# Nanobody replacements against a putative transcriptional regulator

The target is a putative transcriptional regulator: MQADKWFSNLKRIRKDAHLTQEELAKCVGVRRETISQLEAGKGNPSLLTVLKIAEFLETPVDELFKLAD

The starting nanobody, numbered sequentially along its chain: QVQLQESGGGLVQAGGSLRLSCTTSGFISSNSWTSWFRQAPGEEREFVGEILAGFGITRYADSVKGRFTISRDNAKNTFYLQMNSLKTEDTAVYYCARSRSIRSTLGVVSLYGPWGQGTQVTVSS

Backbone model:
């Protein structure tokens, strides 16, 4: 098991909020590509970016993103 | 606590226009939907449309798309529902409400509040 990979629930949770990738990116102040990469379990986002997304979506970080087992 | 008050209702001829206002007291977070619902006698409240505070992102029920527009005047803490090309089936009490969560399921009444008293819109043929 490798702890430096992770899975994303961001796509489902963003869709619950009825936002496009572009709209969520605008709301949290990042590029749409950043949202797209995070939804694919890719990228290396800053802690600040992760906290902004979690706060905006009112969703705990550990619901948004999970370490791969 | 945020309070909401609707105004601007009245009697209007079919094909006419009317603008409703929803005035808020207190802080509205940028990640909060402000939504319009309507309720005809004997029916449940029906979602009309909503706007995401601070970002101007809007959503509309299919029955009103192209005819109704939601906007915000940030200086006055006021949201508007501009209703054009009104039909007799638009007759209802119109309510504004805030979503309880950004993740609220669209149109699920129990996930919205607090509610105002509503404003009556009557469209005559």
């Amino acid at each position: 098991m490798q702890a430096d990979k992770w899975f994303s629930n961001l796509k489902r949770i963003r869709k619950d909020a009825h936002l496009t990738q572009e709209e969520l990116a605008k709301c949290v102040g990042v590029r749409r590509e950043t949202i797209s990469q995070l939804e694919a379990g890719k990228g290396n986002p800053s802690l600040l970016t992760v906290l902004k997304i979690a706060e905006f979506l009112e969703t705990p970080v550990d619901e948004l993103f999970k370490l791969a087992d | 606590q945020v309070q909401l008050q609707e105004s601007g209702g009245g009697l209007v001829q079919a094909g006419g226009s009317l603008r409703l206002s929803c005035t808020t007291s207190g802080f509205i977070s940028s990640n909060s939907w402000t939504s319009w619902f309507r309720q005809a006698p004997g029916e449940e409240r029906e979602f009309v449309g909503e706007i995401l505070a601070g970002f101007g992102i809007t959503r509309y029920a299919d029955s009103v798309k192209g005819r109704f527009t939601i906007s915000r005047d940030n200086a006055k803490n006021t949201f508007y529902l501009q209703m054009n090309s009104l039909k007799t089936e638009d007759t209802a009490v119109y309510y504004c409400a805030r979503s309880r969560s950004i993740r609220s399921t669209l149109g699920v009444v129990s996930l919205y509040g607090p509610w105002g008293q509503g404003t009556q819109v009557t469209v005559s043929s």

All structures and binding effects here are predicted from modelled interfaces, not measured.

## Leucine 106 to glutamine

The binder's Leu106, in CDR3, rests against His18 in a target loop. Is the glutamine candidate affinity-enhancing, affinity-reducing or neutral?

Prediction: Affinity-reducing. No reliable pose emerges, but a flexible, polar amide may cover the histidine ring poorly. The starting sequence remains the working design.

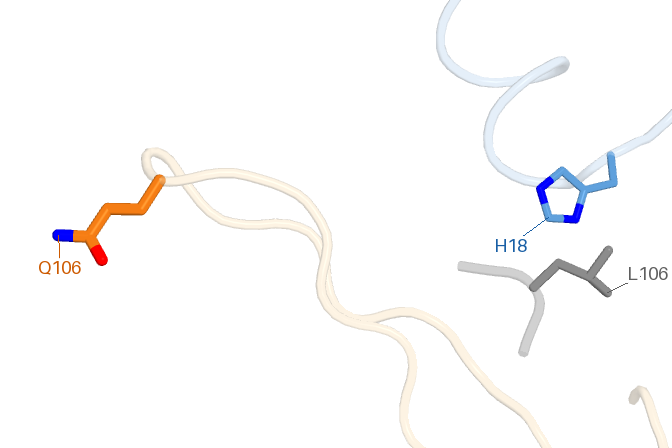
Leucine 106 (old side chain, gray) to glutamine (new, orange), overlaid on the earlier pose beside target His18 (blue). Only one of the repeated predictions is pictured each time, with dashes for its possible hydrogen bonds; the discussion ignores those that don't recur across predictions.

## Leucine 106 to proline

Proline now replaces the same leucine against target His18. True or false: this strengthens binding.

Prediction: True, binding improves. Pro106 keeps the contact, while binder Thr105 also meets His18 and binder Leu52 reaches target Phe56. Proline's nonpolar ring may stiffen CDR3 in a suitable shape. This becomes the working design.

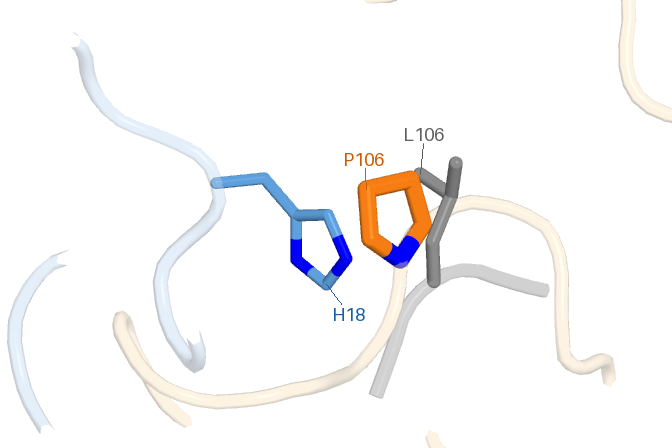
Leucine 106 to proline, beside target His18.

## Asparagine 31 to phenylalanine

Binder Asn31, in CDR1, lies against the target's helical Phe56 and hydrogen-bonds to its backbone. With phenylalanine, is binding increased, decreased or unchanged?

Prediction: Decreased. Phe31 touches target Glu55 and Phe56, and binder Ile102 gains a backbone hydrogen bond to target Glu58. These apparently cannot repay the loss of asparagine's hydrogen bond, so Asn31 stays.

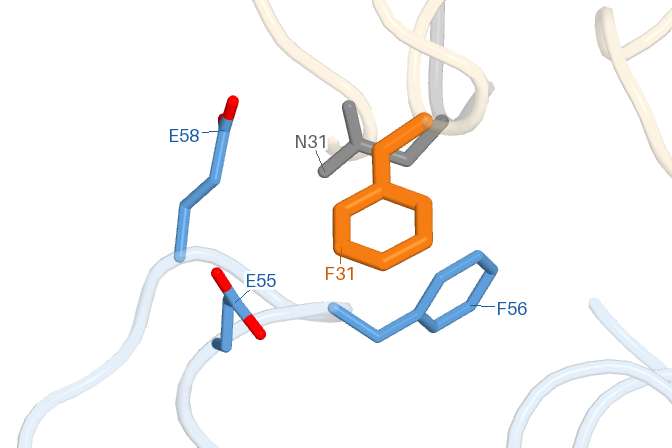
Asparagine 31 to phenylalanine, with target Glu55, Phe56 and Glu58.

## Isoleucine 57 to tyrosine

In CDR2, binder Ile57 leans on Glu23 of a target helix. Is tyrosine likely to strengthen binding?

Prediction: No, it probably weakens it. The candidate's placement is uncertain, though the ring may be too bulky here. Ile57 is kept.

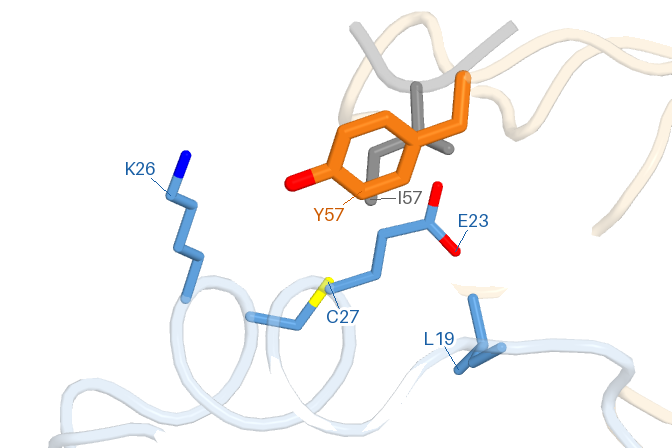
Isoleucine 57 to tyrosine, with target Leu19, Glu23, Lys26 and Cys27.

## Isoleucine 102 to tyrosine

Binder Ile102, in CDR3, nestles against target Phe56, Leu57 and Glu58, where a helix gives way to a loop. Is the tyrosine candidate a stronger binder than the working design?

Prediction: No, far weaker. Its contacts are unresolved, but a large ring with a polar tip plausibly fits this mostly hydrophobic spot badly. Ile102 stays.

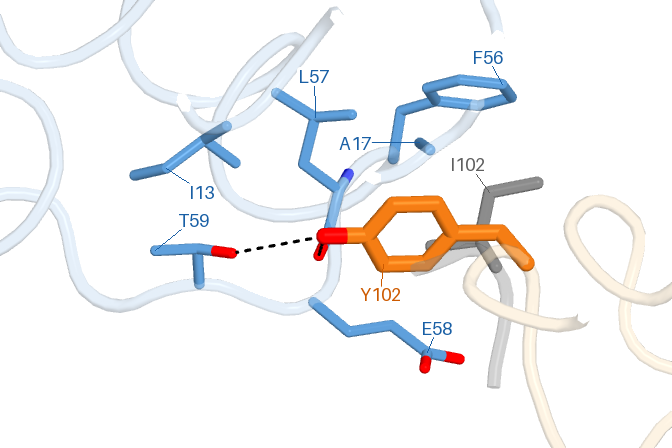
Isoleucine 102 to tyrosine, with target Ile13, Ala17 and Phe56 through Thr59.

## Isoleucine 102 to phenylalanine

Phenylalanine, which lacks tyrosine's hydroxyl, replaces the isoleucine touching target Phe56, Leu57 and Glu58. Does it enhance affinity, reduce it or leave it alone?

Prediction: It reduces affinity and is set aside. There is no dependable pose, but the milder loss than with tyrosine suggests that ring and hydroxyl each carry a cost.

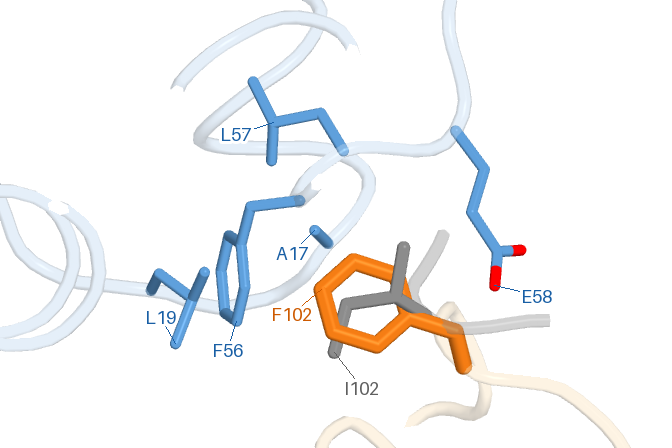
Isoleucine 102 to phenylalanine, with target Ala17, Leu19 and Phe56 through Glu58.

## Proline 106 to asparagine

Binder Pro106 sits against target His18. True or false: asparagine here strengthens binding.

Prediction: False; binding gets much weaker, and Pro106 remains. The model cannot place this candidate reliably. Asparagine, polar like glutamine, probably sacrifices both nonpolar contact and proline's rigidity.

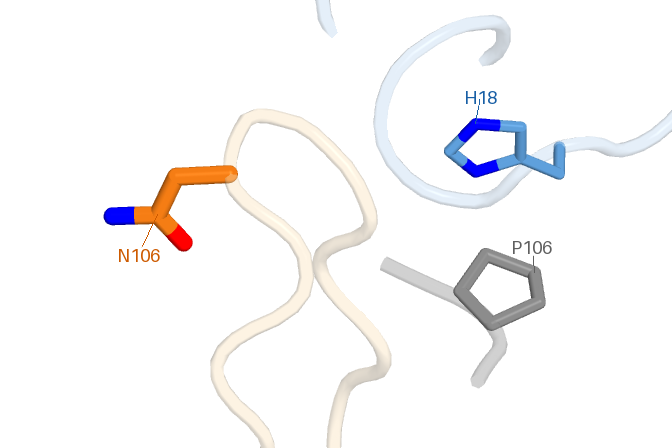
Proline 106 to asparagine, overlaid on the earlier pose beside target His18.

## Leucine 52 to asparagine

Binder Leu52, in CDR2, touches target Phe56. Does asparagine leave binding increased, decreased or unchanged?

Prediction: Greatly decreased. No trustworthy arrangement emerges, but the two side chains are similar in size, suggesting that the aromatic ring needs a hydrophobic partner. Leu52 is retained.

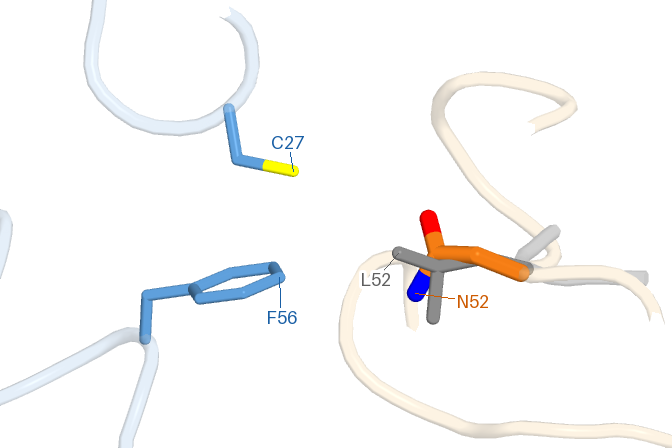
Leucine 52 to asparagine, with target Cys27 and Phe56.

## Isoleucine 102 to valine and threonine 105 to proline

In the binder's CDR3, Ile102 contacts target Phe56, Leu57 and Glu58, while Thr105 meets target His18. Is this pair of replacements likely to strengthen binding?

Prediction: No, probably neutral. Val102 keeps Phe56 and Leu57, and Pro105 only grazes target Asp16 and His18. Binder Arg103 loses its salt bridge to Asp16 but also escapes the positive charge of target Arg12. These effects may cancel, and neither replacement can be judged alone. The working design is unchanged.

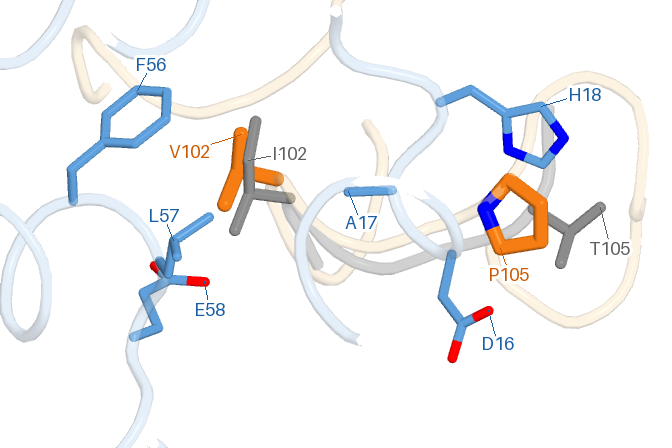
Isoleucine 102 to valine and threonine 105 to proline, with target Asp16 through His18 and Phe56 through Glu58.

## Isoleucine 102 to tryptophan and serine 104 to lysine

Binder Ile102 lies against target Phe56, Leu57 and Glu58, and its CDR3 neighbor Ser104 just brushes target Asp16 and His18. Does this candidate bind more strongly than the working design?

Prediction: No, far more weakly, and neither replacement is kept. The pose is uncertain. Crowding by tryptophan would fit the other aromatic results, though lysine's length and charge could contribute.

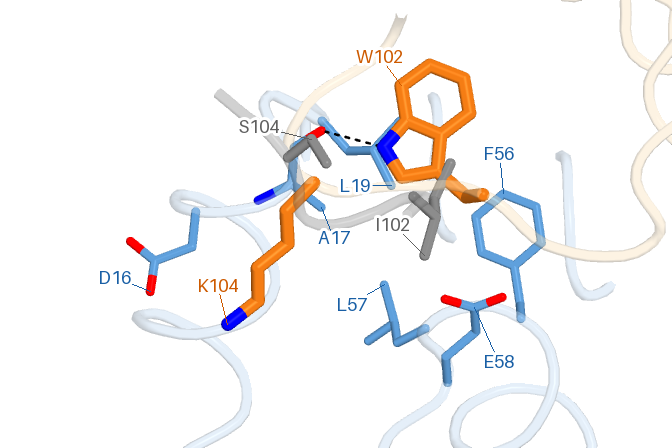
Isoleucine 102 to tryptophan and serine 104 to lysine, with target Asp16, Ala17, Leu19 and Phe56 through Glu58.

## Isoleucine 102 to aspartate

Aspartate takes the place of the isoleucine against target Phe56, Leu57 and Glu58. Is it affinity-enhancing, affinity-reducing or neutral?

Prediction: Strongly affinity-reducing. No contacts can be assigned confidently, but burying a negative charge beside hydrophobic residues and a glutamate is probably costly. Ile102 stays.

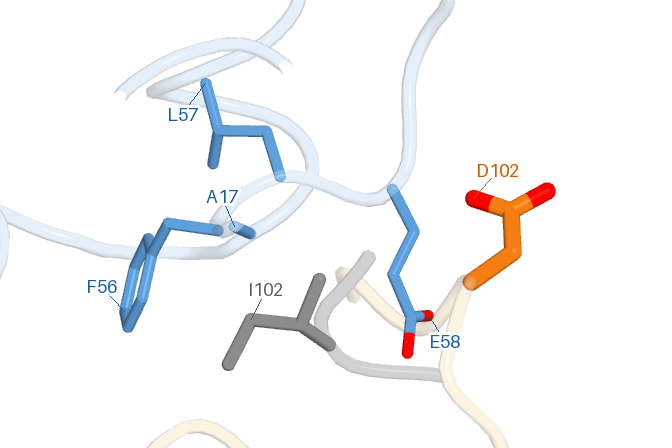
Isoleucine 102 to aspartate, overlaid on the earlier pose with target Ala17 and Phe56 through Glu58.

## Serine 104 to glycine

Binder Ser104 makes only glancing contact with target Asp16 and His18. True or false: removing its side chain strengthens binding.

Prediction: True, binding improves. The Gly104 backbone hydrogen-bonds to His18 and to the backbone of Asp16, and binder Asn31 gains a hydrogen bond to target Glu58. Glycine's small size and conformational freedom probably let the loop approach more closely. The working design now includes Gly104.

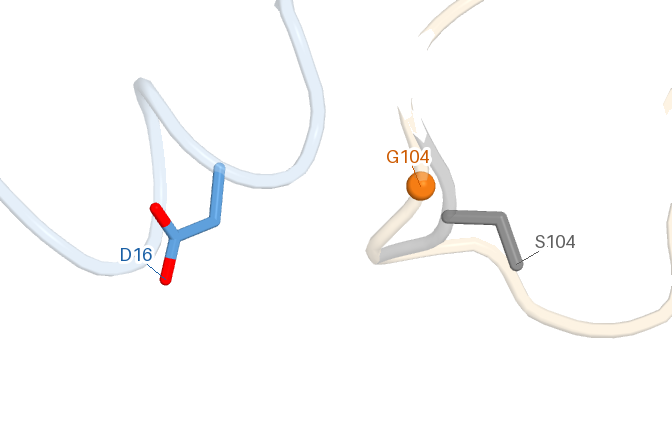
Serine 104 to glycine, beside target Asp16.

## Serine 29 to alanine and glycine 54 to aspartate

Neither binder Ser29, in CDR1, nor Gly54, in CDR2, touches the target consistently. With both replaced, is binding increased, decreased or unchanged?

Prediction: Increased, and both enter the working design. The new residues make no lasting target contact either, although binder Arg103 now reaches target Leu57. The contacts do not clearly explain the gain or show which replacement matters.

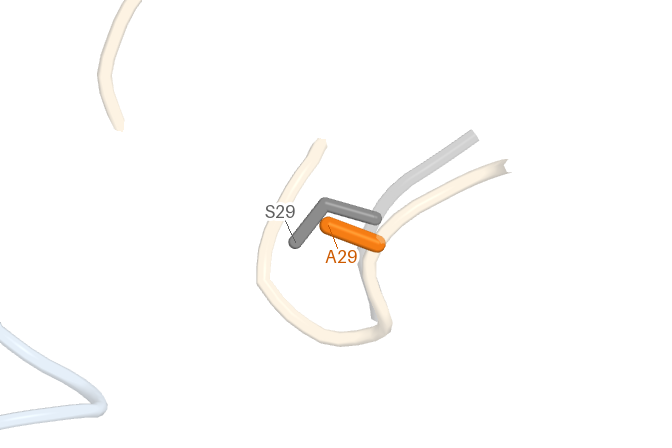
Serine 29 to alanine, with no target residue near enough to draw.

## Isoleucine 102 to leucine and glycine 104 to serine

Binder Ile102 touches target Phe56, Leu57 and Glu58, while the Gly104 backbone hydrogen-bonds to target His18. Are these replacements likely to strengthen binding?

Prediction: No, they probably weaken it greatly, and both are dropped. Leu102 touches target Ala17, Phe56 and Leu57, while Ser104 only skims His18. Binder Arg103 trades Leu57 for Ala17, binder Ser101 loses its hydrogen bond to Glu58, and binder Thr105 leaves His18. CDR3 seems to shift. Serine's earlier showing against glycine suggests that it bears part of the cost, but leucine's share is unknown.

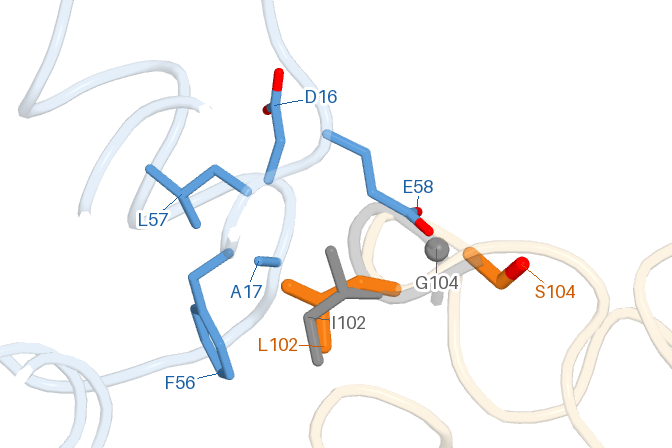
Isoleucine 102 to leucine and glycine 104 to serine, with target Asp16, Ala17 and Phe56 through Glu58.

## Isoleucine 57 to threonine

Binder Ile57 rests on target Glu23. Is the threonine candidate a stronger binder than the working design?

Prediction: No, much weaker, so Ile57 stays. Thr57 still touches Glu23, leaving the loss unexplained by contacts. Together with tyrosine, it suggests a preference for a medium-sized, nonpolar side chain.

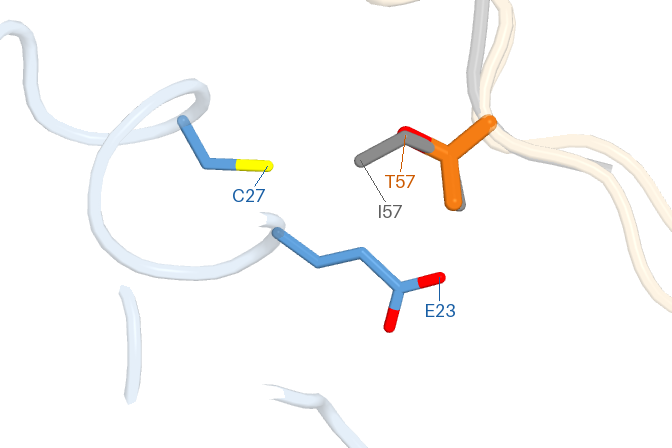
Isoleucine 57 to threonine, with target Glu23 and Cys27.

## Arginine 59 to leucine

Binder Arg59, in CDR2, hydrogen-bonds to the backbone of target His18. Is leucine affinity-enhancing, affinity-reducing or neutral?

Prediction: Strongly affinity-reducing. Leu59 has no stable target contact, and binder Arg103 and Thr105 lose touch with target Leu57 and His18, respectively. Arginine's long reach and hydrogen bond may steady the wider interface. Arg59 is kept.

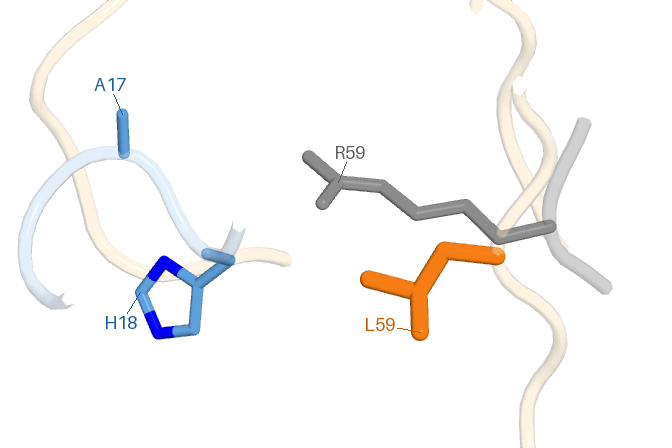
Arginine 59 to leucine, with target Ala17 and His18.

## What the predictions favor

The best design combines serine 29 to alanine, glycine 54 to aspartate, serine 104 to glycine and leucine 106 to proline. Its interface is modelled confidently, and it is predicted to bind far better than the start.

Its sequence is: QVQLQESGGGLVQAGGSLRLSCTTSGFIASNSWTSWFRQAPGEEREFVGEILADFGITRYADSVKGRFTISRDNAKNTFYLQMNSLKTEDTAVYYCARSRSIRGTPGVVSLYGPWGQGTQVTVSS

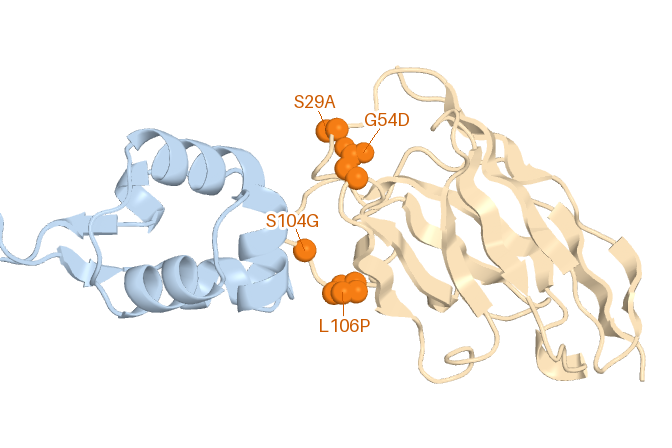
The final complex, with the target pale blue, the binder pale orange and side chains that differ from the start as orange spheres.

Around target Phe56 and Leu57, the predictions favor aliphatic binder side chains, Leu52 and Ile102. Binder Phe55, never varied, also contacts target Cys27 and Phe56. Small polar side chains complete this patch: binder Asn31 hydrogen-bonds to the Phe56 backbone and, along with Ser101, to target Glu58. Against target Glu23, nonpolar Ile57 is preferred.

Around target His18, they favor a close-fitting CDR3, with glycine at 104, Thr105 in contact and rigid proline at 106, supported by the long hydrogen-bond donor Arg59. Binder Arg103, also never varied, supplies salt bridges to target Asp16 and Glu63. Binder Ala29 and Asp54 are favored as a pair, for unclear reasons.

The predictions argue against aromatic rings at binder positions 31, 57 and 102, polar replacements at 52, 57 and 106, negative charge at 102, and giving up Gly104 or Arg59.